# Single substitutions in a nanobody against a RelE/ParE family toxin

The binder covers a largely hydrophobic surface formed by two helices and the N-terminal loop of its target, a type II toxin-antitoxin system RelE/ParE family toxin from Rhodobacterales. It is a 122-residue nanobody, numbered sequentially along the chain rather than by an antibody scheme. All structures and binding outcomes are computed, and none is measured.

Target sequence: MPTVPAALNDLDAIWDRTLRIWSVVQAETYIRAIASDMSLLVRHPEIARERVEIRPPVRVYRSGSHLILYRIEDSWLEVLRIVHARQNWTAYLNE

Starting binder: QVQLVESGGGLVQAGGSLRLSCAASGLIFSLFSMGWFRQAPGKEREFVAAISSDGSTNYADSVKGRFTISRDNSKNTQYLQMNSLKPEDTAVYYCAATLLPRRTGDRGYLYWGQGTQVTVSS

In silico complex, binder last:
Amino acid sequence: MPTVPAALNDLDAIWDRTLRIWSVVQAETYIRAIASDMSLLVRHPEIARERVEIRPPVRVYRSGSHLILYRIEDSWLEVLRIVHARQNWTAYLNE
Amino acid sequence: QVQLVESGGGLVQAGGSLRLSCAASGLIFSLFSMGWFRQAPGKEREFVAAISSDGSTNYADSVKGRFTISRDNSKNTQYLQMNSLKPEDTAVYYCAATLLPRRTGDRGYLYWGQGTQVTVSS
């Protein structure tokens, strides 16, 4: 399974917030851009280097105003979180 | 270039069964939740069923117990098994895809098929 439950919840939260601030069309466009970036990561999982200074180690890829946090498990891409770039996102991983 | 193509629609007598298929291309199928919506003439499009990327399912109350949604990731295809069909099930059925979990409204579905007609005669 390429997207863990926490990341699915992150996507739902991004949708809800974007819809409250912007239009349905803009919210769908933003989620579609994330979908395109996630698809790129599935095809090229090593495009972002592993950040071993973070525990657990993760790869970080920017999509719009958010970061896709993922790892490679035995040739298997796993999306862990999708967090806002301006938040203290390392706290989400270490809790 | 994402494409969703529905098939399996047709004319069936009340009480009968149909199985709809939706083949997806141009996307990483395992990332997506898949859904079915329907629209009868003169009515708004309504939610029928969805199956999330993790395999969990959700149904409109009007179809619970009669319809079963499923997916086969190896074939990039989702299915809707429709049993005990009623004339009020007559509609164009649409396949749709989203990254969002557990969506029961058409908002947030990113890709849509062209639809397949299901007609249930009395």

In the starting model, CDR3 of the binder lays L99 and L100 against the helices, around target L11 and I31, and makes polar contacts with target N9, D12, E28 and R32. CDR1 covers target P2 and the stretch from A35 to V42, while CDR2 reaches target M1. Each candidate carries one binder substitution and is compared with the reference, the best design so far.

## 1. Y to K at position 109

With Y to K at position 109, the binder is predicted to end up binding far worse. Y109, in CDR3, only grazes target E28, yet the lysine candidate cannot be placed reliably on the target. The contacts do not explain so large a loss, though the ring may support the loop's shape. The starting design remains the reference.

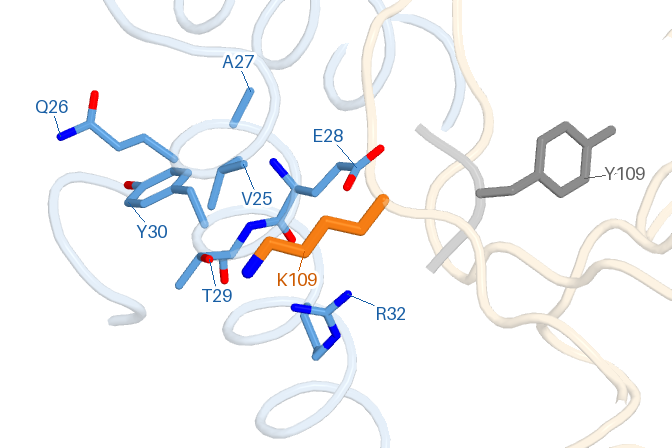
Y to K at position 109, overlaid on the earlier pose, with the old side chain gray, the new one orange and target residues, including E28 and R32, blue. Only one of the repeated predictions is pictured each time, with dashes for its possible hydrogen bonds; a bond that most other predictions lack is treated as absent in the text.

## 2. L to S at position 31

Against the target, the candidate with L to S at position 31 is predicted to perform worse than the reference. L31, in CDR1, rests against target P2 and M38, whereas serine hydrogen-bonds to the backbone of target M1. Binder F32, L99 and L110 also lose packing against target A35, I34 and R32, respectively. The new bond apparently cannot make up for this, and L31 stays.

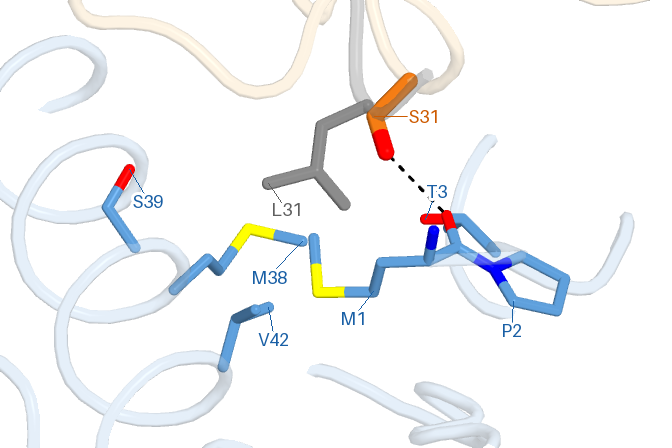
L to S at position 31, beside target M1, P2 and M38.

## 3. R to F at position 103

R to F at position 103 yields a binder expected to grip the target far less firmly than the reference. R103, in CDR3, forms a salt bridge with target D12 and lies against target W15. Phenylalanine cannot pair with a carboxylate, which may be why the candidate has no well-defined binding mode. R103 is kept.

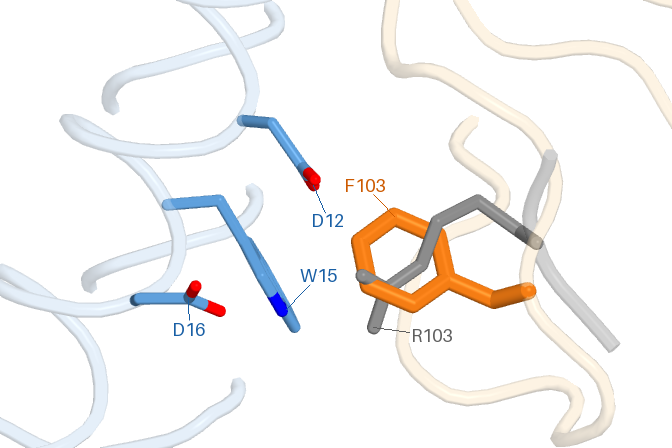
R to F at position 103, overlaid on the earlier pose near target D12, W15 and D16.

## 4. Y to R at position 111

Relative to the reference, Y to R at position 111 makes the predicted interaction much weaker. Y111, in CDR3, packs against target R32, and with arginine the modelled complex becomes uncertain. An aromatic face suits an arginine neighbor, whereas a second positive charge could repel it. The substitution is dropped.

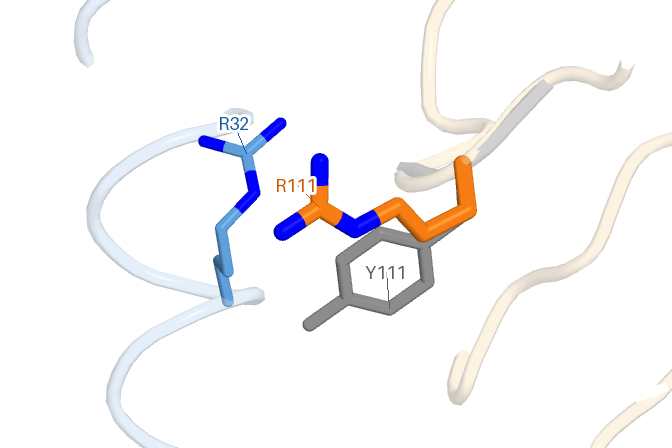
Y to R at position 111, overlaid on the earlier pose beside target R32.

## 5. Y to Q at position 111

Y to Q at position 111 gives a much worse predicted binder. Glutamine hardly reaches target R32, where tyrosine packs, and binder L110 loses its contact with target E28. Since a neutral replacement also does badly, charge repulsion is probably not the whole explanation at this position. The reference is unchanged.

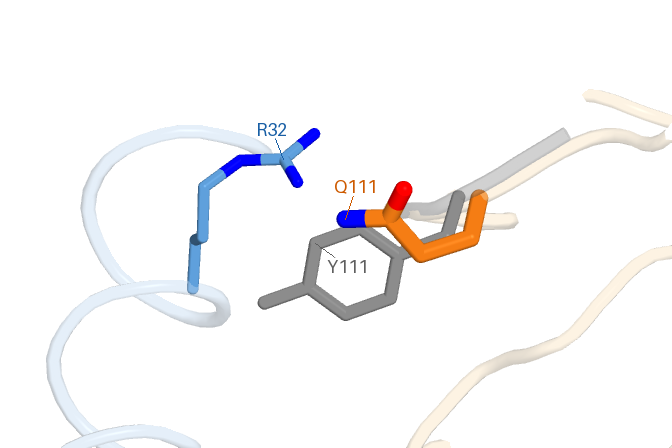
Y to Q at position 111, with target R32.

## 6. L to Y at position 99

Computed binding under L to Y at position 99 is severely impaired. L99 nestles among target L11, I31, I34 and A35, whereas the tyrosine candidate finds no dependable placement. This nonpolar hollow between the helices probably cannot accommodate a larger, hydroxyl-bearing ring. The candidate is set aside.

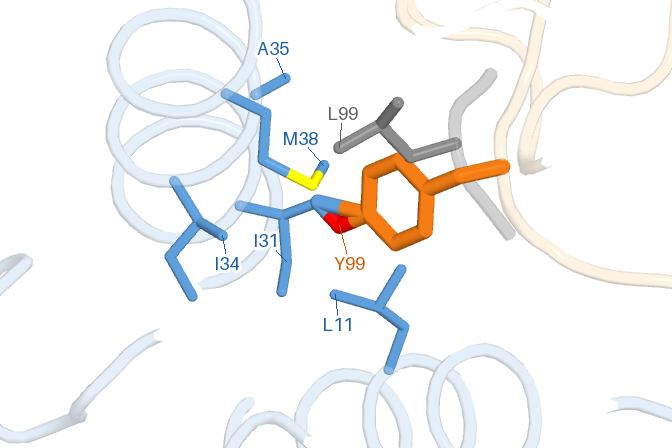
L to Y at position 99, among target L11, I31, I34 and A35.

## 7. Y to H at position 111

As for Y to H at position 111, the binder is expected to end up binding far worse. Tyrosine leans on target R32, but with histidine the complex is too uncertain to assign contacts. A smaller, more polar ring seems insufficient, suggesting that aromatic character alone does not account for tyrosine's contribution. Y111 stays.

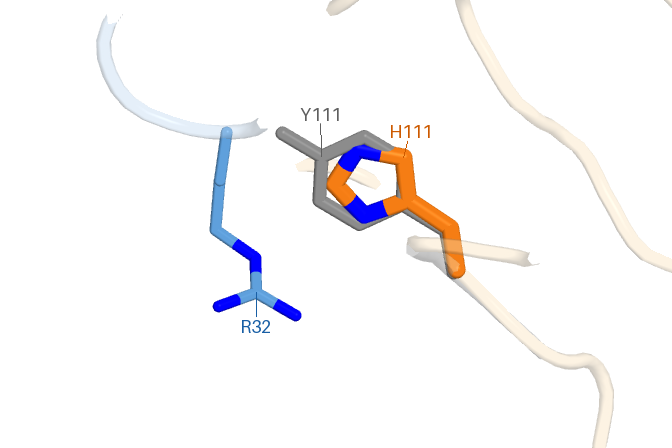
Y to H at position 111, overlaid on the earlier pose next to target R32.

## 8. L to M at position 31

The candidate with L to M at position 31 performs far worse than the reference in the prediction. Methionine still touches target M38 but exchanges target P2 for L8 and V79, and binder L99 loses target I34. Hydrophobicity alone appears inadequate, as the longer, unbranched chain may alter how the binder sits. L31 is retained.

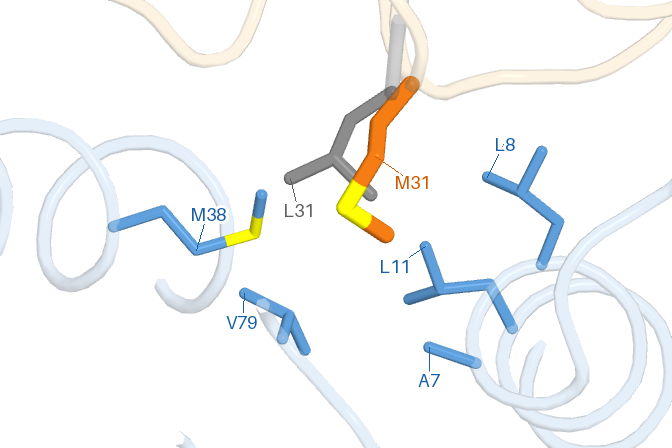
L to M at position 31, with the old binder overlaid on the new pose near target L8, M38 and V79.

## 9. I to T at position 28

I to T at position 28 yields a binder predicted to grip the target more firmly than the reference. I28, in CDR1, packs against target S39 and V42. Threonine keeps that packing and adds a hydrogen bond to S39, so its similar branching and extra hydroxyl plausibly suit this partly polar patch. This candidate becomes the reference.

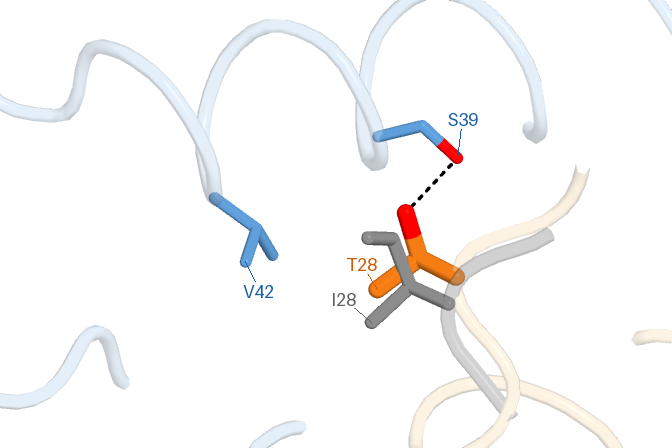
I to T at position 28, beside target S39 and V42.

## 10. L to Y at position 100

Relative to the new reference, L to Y at position 100 makes the modelled interaction far weaker. L100 sits against target L11, W15 and I31, and no trustworthy arrangement emerges with tyrosine. The rigid, bulkier ring may fit poorly among these hydrophobic side chains. The substitution is not carried forward.

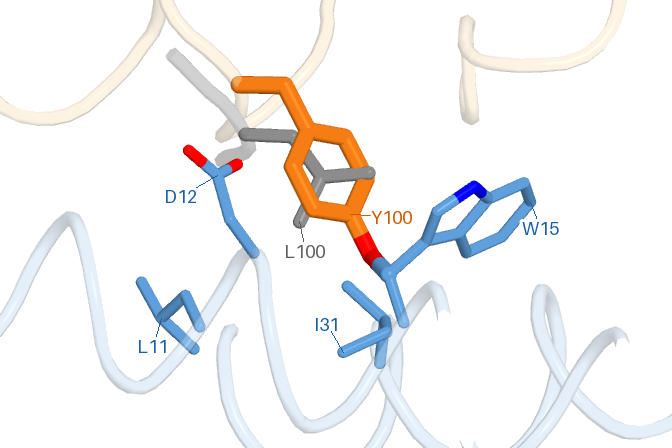
L to Y at position 100, among target L11, D12, W15 and I31.

## 11. F to I at position 32

F to I at position 32 produces a far worse binder in the calculation. F32, in CDR1, rests on target A35, whereas isoleucine makes no consistent contact with the target. Binder L99 gains target M38, but the backbone hydrogen bond from binder G108 to target E28 disappears, suggesting that the effect spreads into CDR3. F32 is kept.

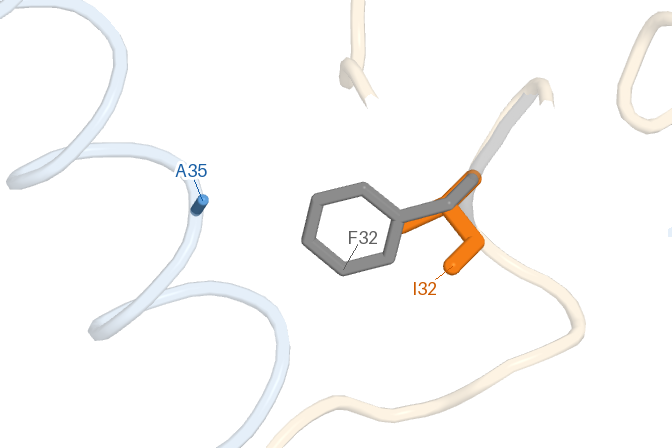
F to I at position 32, with target A35.

## 12. T to K at position 28

Predicted binding under T to K at position 28 is greatly impaired. Lysine still lies against target S39 and V42 but lacks the hydrogen bond to S39. The original isoleucine lacks it too, so lysine's length, or its charge near target R43, may impose a further cost. T28 stays.

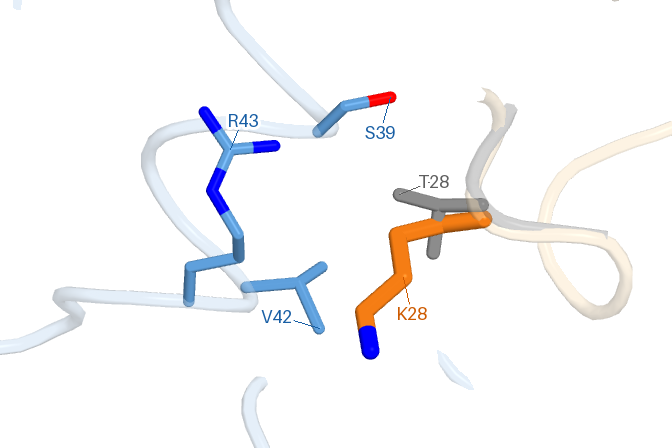
T to K at position 28, near target S39, V42 and R43.

## 13. L to F at position 100

With L to F at position 100, the binder is modelled as binding far worse. Phenylalanine retains leucine's contacts with target L11, W15 and I31 and adds D12. However, binder L99 loses target I31 and I34, and binder D54 loses target M1. Together with the tyrosine result, this suggests that a ring here disturbs the surrounding packing even without a hydroxyl. L100 is retained.

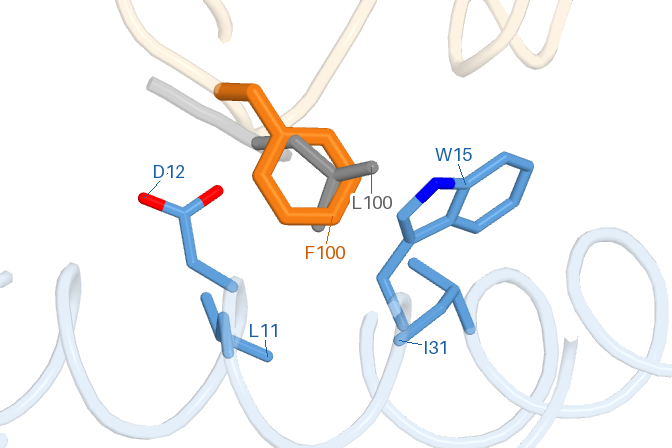
L to F at position 100, among target L11, D12, W15 and I31.

## 14. F to L at position 32

The candidate with F to L at position 32 is predicted to perform on par with the reference. Like isoleucine, leucine gives up target A35, and the bond from binder G108 to target E28 is again lost. Here, though, binder L27 takes up the A35 contact and binder T28 gains a backbone hydrogen bond to target S39. These gains may offset the losses. The reference keeps F32.

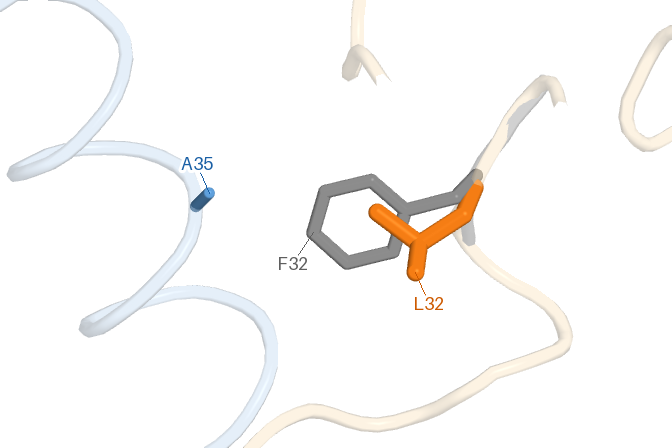
F to L at position 32, with target A35.

## 15. L to I at position 99

L to I at position 99 yields a binder expected to hold the target more firmly than the reference. Isoleucine touches the same target residues as leucine, L11, I31, I34 and A35, while binder L31 gains a contact with target S39. The contacts at position 99 do not explain the improvement, although branching nearer the backbone may fit more snugly. This candidate becomes the reference.

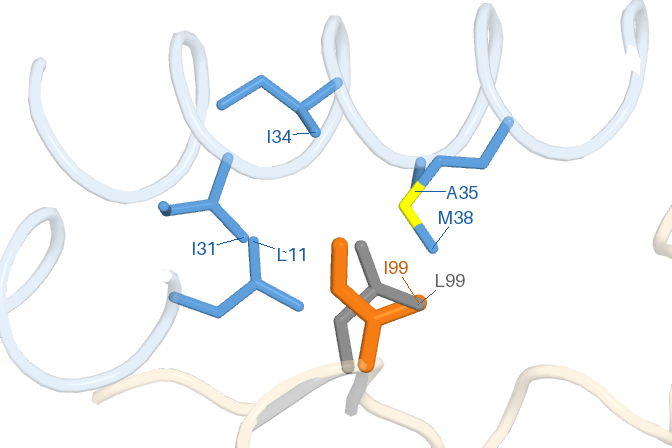
L to I at position 99, among target L11, I31, I34 and A35.

## 16. D to E at position 54

Relative to the reference, D to E at position 54 makes the predicted interaction neither clearly stronger nor weaker. D54, in CDR2, lies against target M1, whereas glutamate only brushes target T3 and L8, and binder S30 loses target P2. These peripheral contacts appear to contribute little. D54 stays.

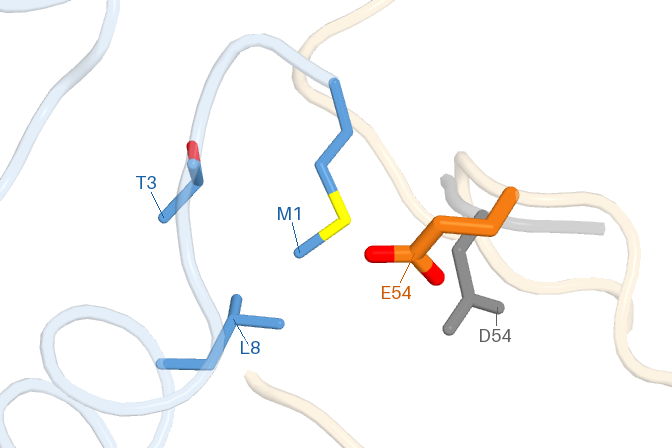
D to E at position 54, near target M1, T3 and L8.

## The resulting design

The best design overall is candidate 15, which combines I to T at position 28 with L to I at position 99. It is predicted to bind far better than the starting nanobody, and its interface is modelled with confidence.

Final binder: QVQLVESGGGLVQAGGSLRLSCAASGLTFSLFSMGWFRQAPGKEREFVAAISSDGSTNYADSVKGRFTISRDNSKNTQYLQMNSLKPEDTAVYYCAATILPRRTGDRGYLYWGQGTQVTVSS

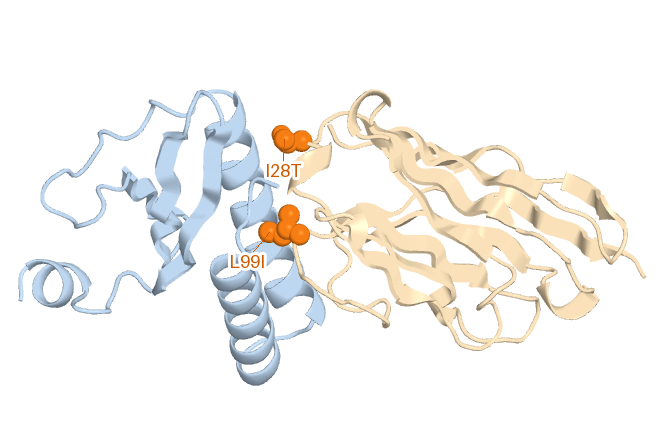
The whole final complex, with the target pale blue, the binder pale orange and the substituted side chains T28 and I99 as orange spheres.

## What the target wants from a binder

The predictions favor branched aliphatic side chains at the center of the interface: binder I99 against target L11, I31, I34 and A35, binder L100 against target L11, W15 and I31, and binder L31 against target P2 and M38. Shape appears to matter alongside hydrophobicity. Tyrosine at 99, tyrosine or phenylalanine at 100, and serine or methionine at 31 are all disfavored.

Around this core, the predictions favor threonine at 28 to hydrogen-bond with target S39, arginine at 103 to pair with target D12, and tyrosine at 111 to lie against target R32. They also favor keeping binder Y109, despite its minimal contact. Leucine at 32 and glutamate at 54 are tolerated without benefit. The models argue against isoleucine at 32, glutamine or histidine at 111, and the positively charged replacements tried at 28, 109 and 111.